The binder covers a mostly helical face of a STAS/SEC14 domain-containing protein from Corallincola. Charged side chains border a nonpolar patch on this surface, and a short loop lies at one end.

Target sequence: MEQHGEYSIQCQGRILLVDAKGPWNEELIVSYKADMLAVIRELSPNPWACIIIVHGTGLMTPEAEKEMASLVKMRKALGLTSTAMVTGDTAVKSIVRAQFERVYCGAGINYCFCDTQAQAYEWLASIGFERERVS

The starting design is an 87-residue minibinder: NKANLRKNIKGLKEVKADSKKYIVKYKKALPKYKAKLARLKKEGASKEAIDETQNKVKRIIRRIGSNKEDLAEAILFIKIFKKELAQ

Structure prediction before any mutation:
């Protein structure tokens, strides 16, 4: 109970903003997946995009990478086309980006690794996803 | 949009098929690693050897569970999107 991750999920038109802070236990992962599914049901079946802000490293074990690959394929089947990932400045940044690149390429979605949230919005706008007010 | 519904249903059918395949695969693998773990404990093997095998068992159980969730979600959304497509 001393280490507790958290997340927030905001729908901004067709952009789903996810702010994630680890570490996560299994209970938090279950809660996160349920909350995400609820929002995705309102966006589906039309195209939508995601911004993922990862606090900390974002480093995955091989098993976590397999779980993430399955998750992203499901999200693509529910209308996800594009993900901008905001990674922290960490010694393992290139490793984490390579892990997620395998995941995103494997699922066949568009992706961009960004250093800032502003860069993520700029990239998504450039491919047709404009930021909207929080409803 | 009916085009988006058809595309999404196709993708969900692929998720459904993959999930079923991996559930079968991991359920077949699980007894092997459970038996190895039991043998290592009976033999008094090192903590490192026991922990490694126990972690493998836990990972396989997690993979079965996650694939069952993916399967259930795929079935649900196929039903929802097919209903919407018929309207």
């Amino acid at each position: 109970m001393e280490q507790h991750g958290e997340y927030s999920i905001q729908c901004q038109g067709r952009i789903l903003l996810v702010d994630a802070k680890g570490p996560w236990n299994e209970e938090l992962i279950v809660s996160y997946k349920a909350d995400m599914l609820a929002v995705i049901r309102e966006l589906s079946p039309n195209p939508w995009a995601c911004i993922i802000i990862v606090h900390g490293t974002g480093l995955m074990t091989p098993e976590a990478e397999k779980e993430m690959a399955s998750l992203v394929k499901m999200r693509k089947a529910l209308g996800l086309t594009s993900t901008a990932m905001v990674t922290g400045d960490t010694a393992v940044k290139s490793i984490v980006r390579a892990q997620f690149e395998r995941v995103y390429c494997g699922a066949g979605i568009n992706y961009c690794f960004c250093d800032t949230q502003a860069q993520a919005y700029e990239w998504l706008a450039s491919i047709g996803f404009e930021r909207e007010r929080v409803s | 949009n009916k085009a988006n519904l058809r595309k999404n249903i196709k993708g969900l059918k692929e998720v459904k098929a993959d999930s079923k395949k991996y559930i079968v695969k991991y359920k077949k693998a699980l007894p092997k690693y459970k038996a190895k773990l039991a043998r290592l404990k009976k033999e008094g093997a090192s903590k490192e050897a026991i922990d490694e095998t126990q972690n493998k068992v836990k990972r396989i159980i997690r993979r079965i569970g996650s694939n069952k969730e993916d399967l259930a979600e795929a079935i649900l959304f196929i039903k929802i999107f097919k209903k919407e497509l018929a309207q």

The binder's first helix lies against the target's loop at Pro45 and Asn46, and against Met74, Ala77 and Leu78. Its second helix runs from target Glu63 and Glu67, past Lys33 and Leu37, to the same loop. All structures here are computer models, and all outcomes are predictions drawn from them, not measurements. Each step alters the best design so far and is compared with it; replacements carry forward only where stated.

## Step 1: Arg59 and Arg63

R59A and R63L alter the binder's second helix, where Arg59 rests against target Glu63 and Arg63 forms salt bridges with Glu63 and Glu67. Predicted binding is stronger, and both are kept. Ala59 and Leu63 still pack against the same glutamates, while binder Ser66 trades its hydrogen bond to Glu67 for packing. Exposed salt bridges may be worth little here, and alanine and leucine both suit a helix.

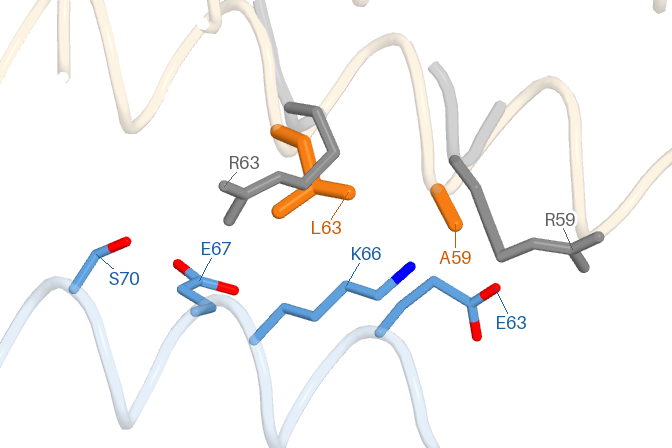
R63L and R59A beside target Glu63, Lys66 and Glu67, with old side chains gray, new ones orange and target residues blue. Here and below, any dashes link polar atoms that lie close in one sampled model; the text counts only contacts that most of the models share.

## Step 2: Leu12, Ala59, Asp70 and Phe81

L12F, A59G, D70E and F81H come together. Binder Leu12 packs against target Ala77 and Leu78, Ala59 against Glu63, and Phe81 against Ser44, Pro45 and Leu78; Asp70 grazes Ser70 and Met74. Predicted affinity is far lower. The binder shifts to another pose, with Phe12 on target Val92 and Ile95 and Glu70 paired with Arg102. Disturbing both residues that cover Leu78 may undermine the original fit.

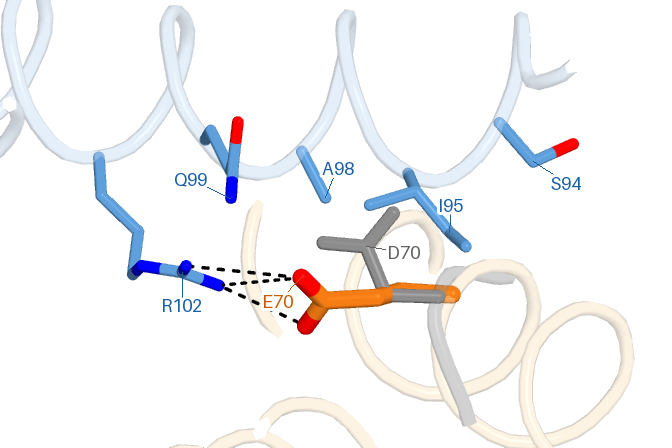
D70E with target Ile95, Ala98 and Arg102.

## Step 3: Leu63 and Ser66

L63N and S66R replace binder residues that both lie against target Glu67, with Leu63 also touching Glu63. The variant underperforms badly in silico, and no reliable pose emerges. Asparagine favors helices less than leucine does, and arginine may be too large near target Lys33, but their effects cannot be separated.

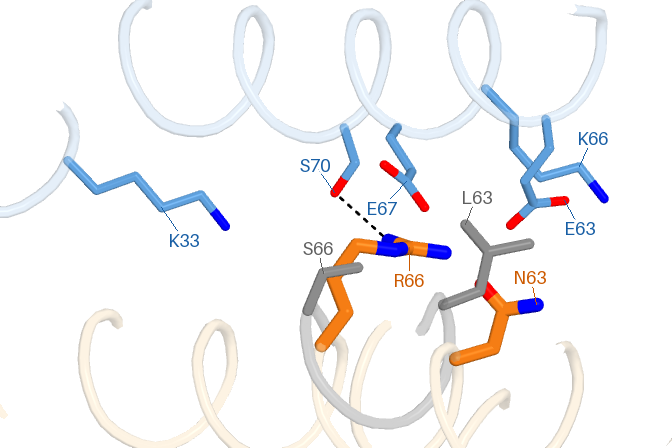
S66R and L63N among target Lys33, Glu63 and Glu67.

## Step 4: Glu73, Phe77, Ile80 and Glu84

In E73K, F77W, I80L and E84Q, the main contact at stake is binder Phe77, seated on target Leu37, Arg41 and Leu78. Glu73 brushes Met74, Ile80 brushes Arg41, and Glu84 has no lasting partner. The predicted effect is negative. Trp77 keeps the same neighbors, while binder Arg62 comes close to the like charge of target Lys33. The larger ring or the added positive charge could be responsible.

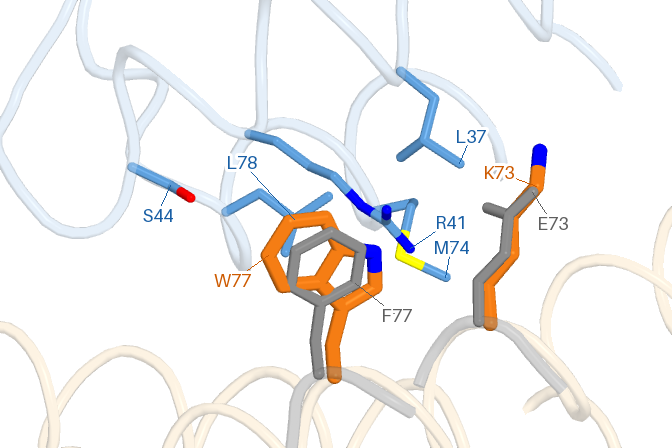
F77W and E73K near target Leu37, Arg41, Met74 and Leu78.

## Step 5: Leu63, Ser66, Ile80 and Phe81

L63I and S66Q alter binder residues lying on target Glu67, while I80L and F81Y alter the light touch on Arg41 and the ring against Ser44, Pro45 and Leu78. Predicted binding is weaker. Ile63 and Leu80 keep the earlier contacts, and Tyr81 hydrogen-bonds to Ser44, but Gln66 loses hold of the target. That loss, or isoleucine's poorer fit to a helix, may outweigh the new bond.

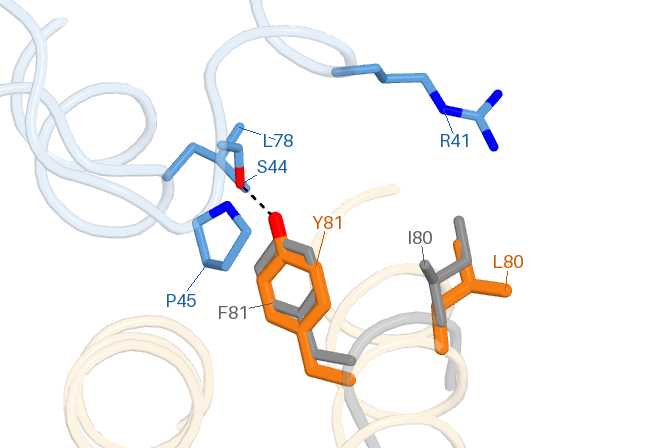
F81Y and I80L near target Arg41, Ser44, Pro45 and Leu78.

## Step 6: Asn1, Leu5, Lys56 and Arg62

N1S and L5M lie by the target's loop, where binder Asn1 skims Asn46 and Leu5 rests on Pro45. They come with K56R and R62N, at residues forming salt bridges to target Glu63 and Glu67, respectively. The set is expected to hurt greatly, and the binder's placement becomes uncertain. Losing Arg62's charge is one plausible cause.

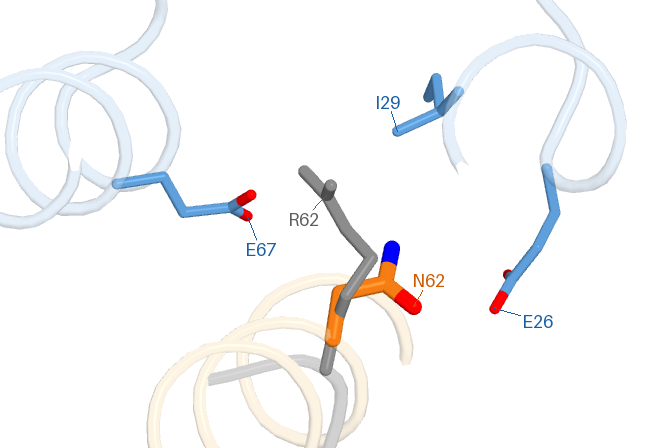
R62N with target Glu26, Ile29 and Glu67.

## Step 7: Val15, Ala59, Arg62 and Phe81

V15F, A59S, R62F and F81V span both binder helices. The old residues meet target Met74, Glu63, Glu67 and the Pro45–Leu78 patch, respectively. Predicted affinity falls sharply, with no dependable model of the complex. Crowding at Met74, a lost salt bridge and a smaller residue over Leu78 could each contribute.

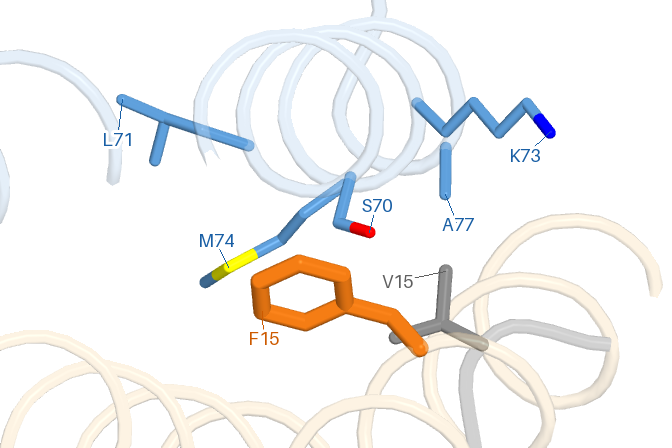
V15F beside target Lys73, Met74 and Ala77.

## Step 8: Ala59, Glu69, Glu73 and Phe81

A59R, E69R, E73Q and F81L affect the binder's packing on target Glu63, its salt bridge to Lys33, its slight contact with Met74 and its ring by Pro45 and Leu78. The predicted effect is strongly negative, and no convincing pose remains. Arg69 would face the like charge of Lys33, although the other replacements may share the blame.

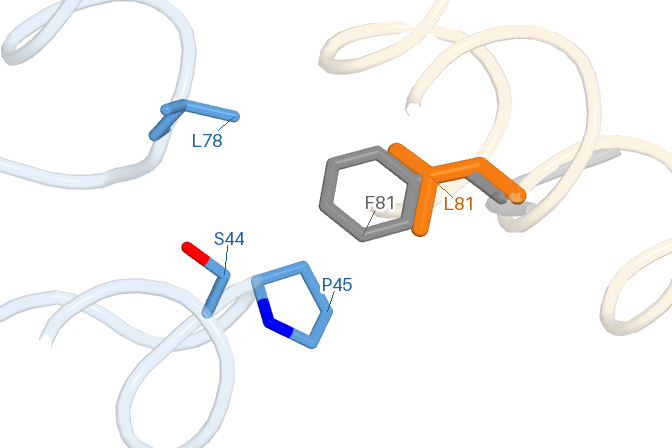
F81L with target Ser44, Pro45 and Leu78.

## Step 9: Ile80

I80L is tried alone, at a binder residue that only grazes target Arg41. Predicted binding is essentially unchanged. Leucine touches Arg41 just as lightly, which suggests a peripheral position and points to the other replacements as the trouble in steps 4 and 5.

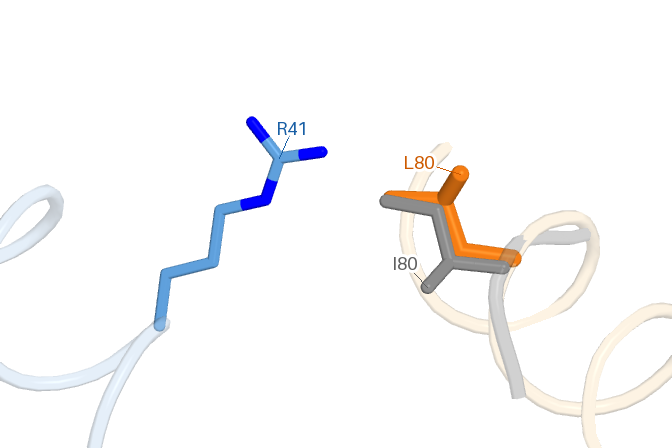
I80L beside target Arg41.

## Step 10: Asp70 and Phe77

D70L and F77L place leucines where binder Asp70 skims target Ser70 and Met74 and where Phe77 covers Leu37, Arg41 and Leu78. Predicted binding is much weaker, and the model cannot settle on a pose. Leucine may fill the ring's site poorly, or the lost negative charge may matter.

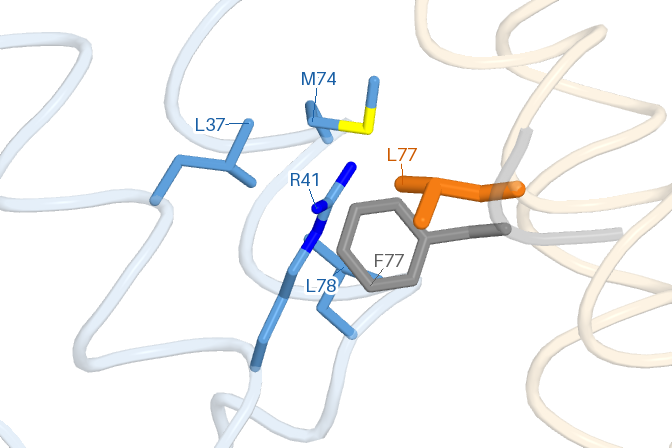
F77L among target Leu37, Arg41, Met74 and Leu78.

## Step 11: Gly11

G11R adds a long, charged side chain where the binder's first helix just reaches target Ala77. This is expected to hurt severely. No trustworthy pose results; arginine probably lacks room, and it may also be repelled by target Lys76.

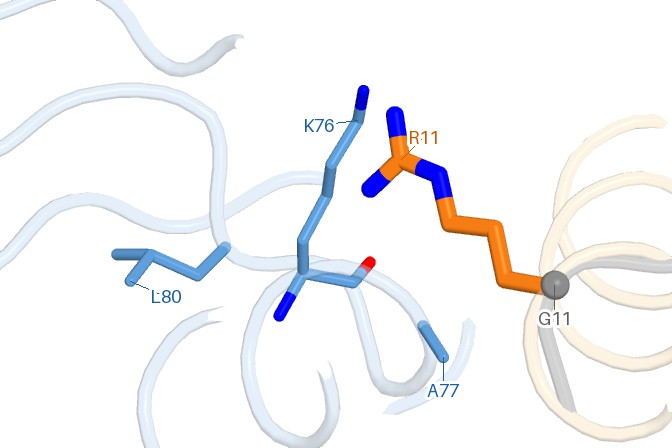
G11R near target Lys76, Ala77 and Leu80.

## Step 12: Asn8

N8D replaces a binder residue that hydrogen-bonds to the backbone of target Pro45 and packs against Pro45 and Ala77. Predicted affinity is far lower. The binder docks differently, with Asp8 against target Ile95 and paired with Arg102. In the original site, a partly buried negative charge beside a backbone carbonyl would probably be costly.

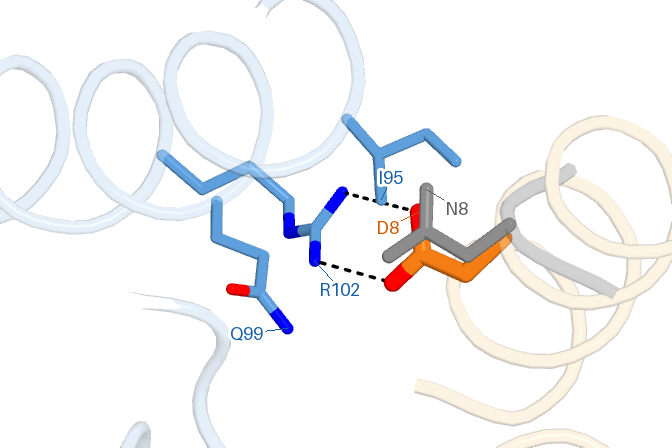
N8D with target Ile95, Gln99 and Arg102.

## Step 13: Asn8 again

N8G removes the same binder side chain, which sits between target Pro45 and Ala77. The variant outperforms the best design so far in silico and takes its place. Gly8 has only a faint contact with Ala77, while binder Val15 now packs against target Lys73. Less bulk may let the helix settle closer. The hydrogen bond appears dispensable, so aspartate's problem is more likely its charge.

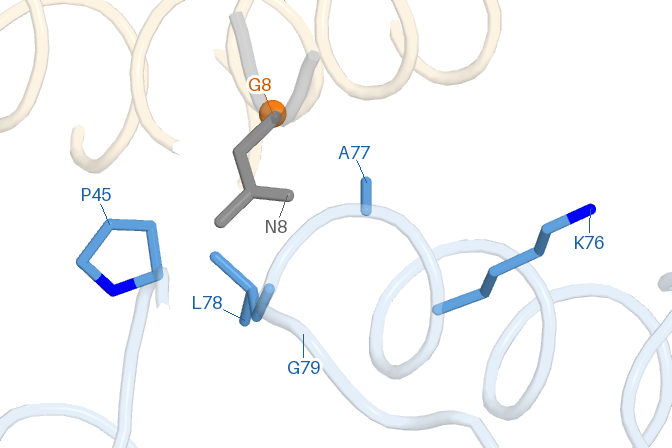
N8G near target Pro45, Ala77 and Leu78.

## Step 14: Asn4, Leu12, Arg62 and Phe77

N4D, L12Q, R62L and F77I all change established contacts. Binder Asn4 hydrogen-bonds to target Asn46, Arg62 pairs with Glu67, and Leu12 and Phe77 both pack against Leu78. The predicted effect is heavily negative, leaving no credible pose. With polar and nonpolar contacts altered together, no single cause can be assigned.

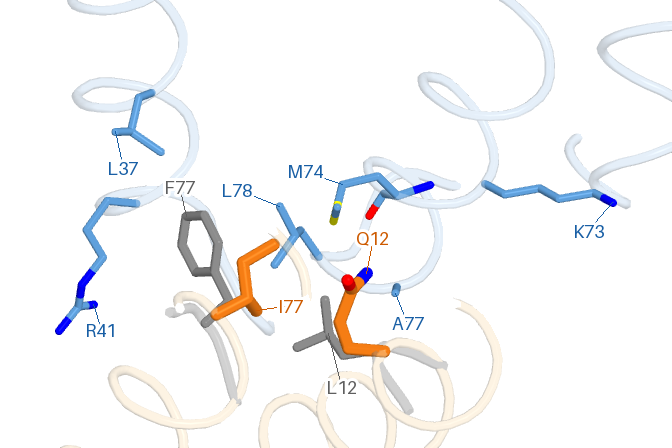
F77I and L12Q around target Leu37, Arg41, Ala77 and Leu78.

## Step 15: Glu69

E69Q neutralizes a binder residue that forms a salt bridge with target Lys33. Predicted affinity stays about level. Gln69 makes only glancing contact with the lysine, so this ion pair seems to add little, perhaps because water competes for both charges.

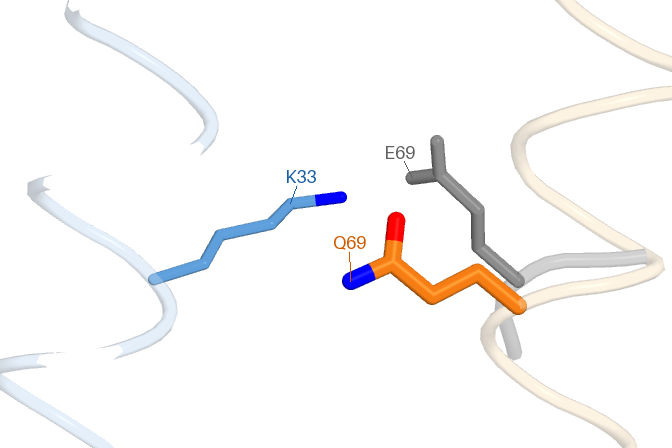
E69Q beside target Lys33.

## Step 16: Phe81

F81H puts a smaller, more polar ring where binder Phe81 meets target Ser44, Pro45 and Leu78. The variant underperforms in silico. His81 hydrogen-bonds to Ser44 and still touches Pro45, but no longer packs against Leu78, and binder Val15 loses target Lys73. Nonpolar coverage seems more valuable here than a bond to Ser44.

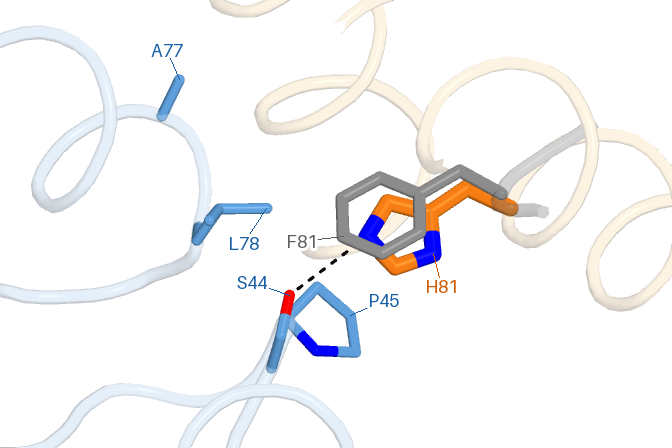
F81H with target Ser44, Pro45 and Leu78.

## Step 17: Asn1 and Gly8

N1S and G8S introduce serines where binder Asn1 brushes target Pro45 and Asn46 and Gly8 brushes Ala77. The predicted effect is neutral, and the pair is not kept. Ser1 hydrogen-bonds through its backbone to Asn46, and Ser8 bonds to the backbone of Ala77, but binder Val15 loses target Lys73. These gains and losses may cancel.

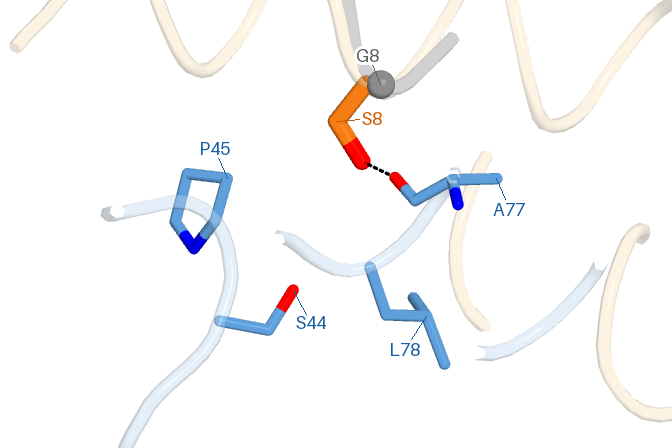
G8S near target Pro45, Ala77 and Leu78.

## Step 18: Asn1, Gly8, Gly65 and Ile80

N1S and G8S return with G65A and I80Q. Binder Gly65 has no stable target contact, and Ile80 now packs against target Arg41. Predicted affinity is higher, and all four are kept.

The serines bond as before, Ala65 lightly touches target Glu26, and Gln80 leaves Arg41. Binder Arg62 gains packing on Glu26, while Ser66 gains a hydrogen bond and Asp70 a salt bridge to target Lys33. Comparison with step 17 points to G65A, I80Q or both. Alanine may steady the helix, and glutamine may suit an exposed edge.

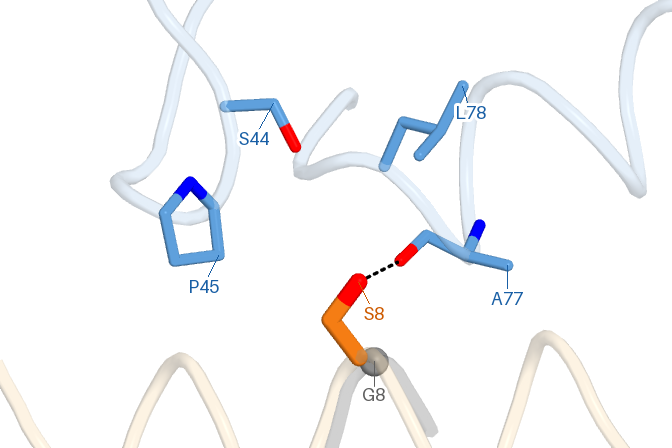
G8S with target Ser44, Pro45, Ala77 and Leu78.

## Step 19: Leu12

L12Y enlarges the binder residue lying on target Ala77 and Leu78. Predicted binding is far weaker, and the pose is no longer well defined. The site probably lacks space for a ring, a reading consistent with the phenylalanine variant in step 2.

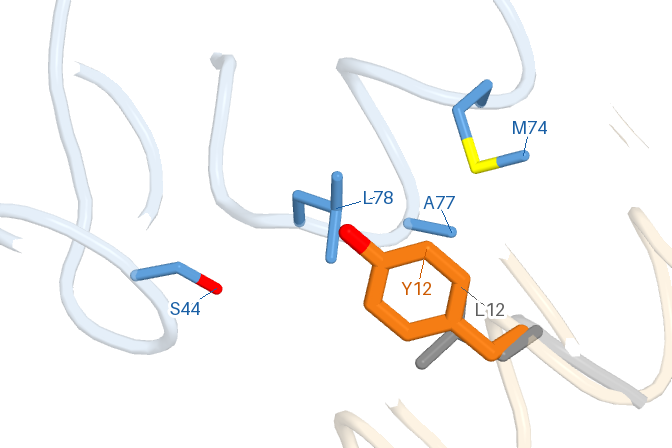
L12Y among target Met74, Ala77 and Leu78.

## What the target wants from a binder

The best design overall comes from step 18 and carries N1S, N8S, R59A, R63L, G65A and I80Q. Its modelled interface is well defined, and its predicted binding is far stronger than that of the starting design.

Final sequence: SKANLRKSIKGLKEVKADSKKYIVKYKKALPKYKAKLARLKKEGASKEAIDETQNKVKAIIRLIASNKEDLAEAILFIKQFKKELAQ

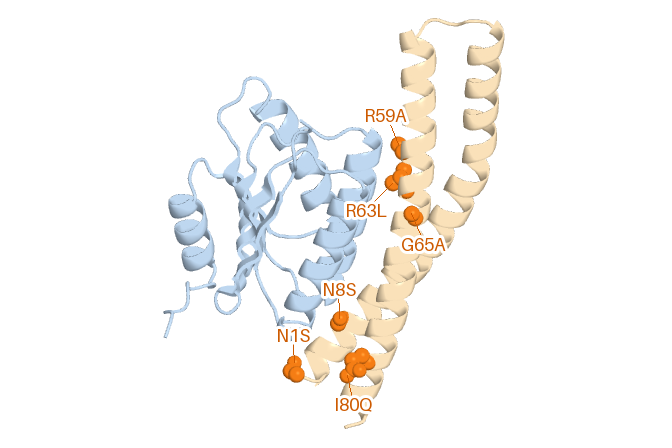
The final complex, with the target pale blue, the binder pale orange and side chains that differ from the start as orange spheres.

The predictions favor a closely fitted nonpolar core around target Leu78, formed by binder Leu12, Phe77 and Phe81 and flanked by Leu5 on Pro45 and Val15 on Met74. Single replacements support leucine over tyrosine at binder position 12 and phenylalanine over histidine at 81; the evidence for Phe77 comes only from combinations. Facing target Ala77, the models prefer small, uncharged residues: glycine or serine at binder position 8, and glycine at 11.

Along the charged edge, the predictions favor binder Ala59 and Leu63, as a pair, over arginines. The final model also places binder Lys56 against target Glu63, Arg62 between Glu26 and Glu67, and Ser66 and Asp70 against Lys33, though none is tested alone. Binder positions 69 and 80 tolerate conservative changes. The computed results argue most clearly against adding bulk or charge where the first helix meets Ala77, and against trading coverage of Leu78 for a hydrogen bond.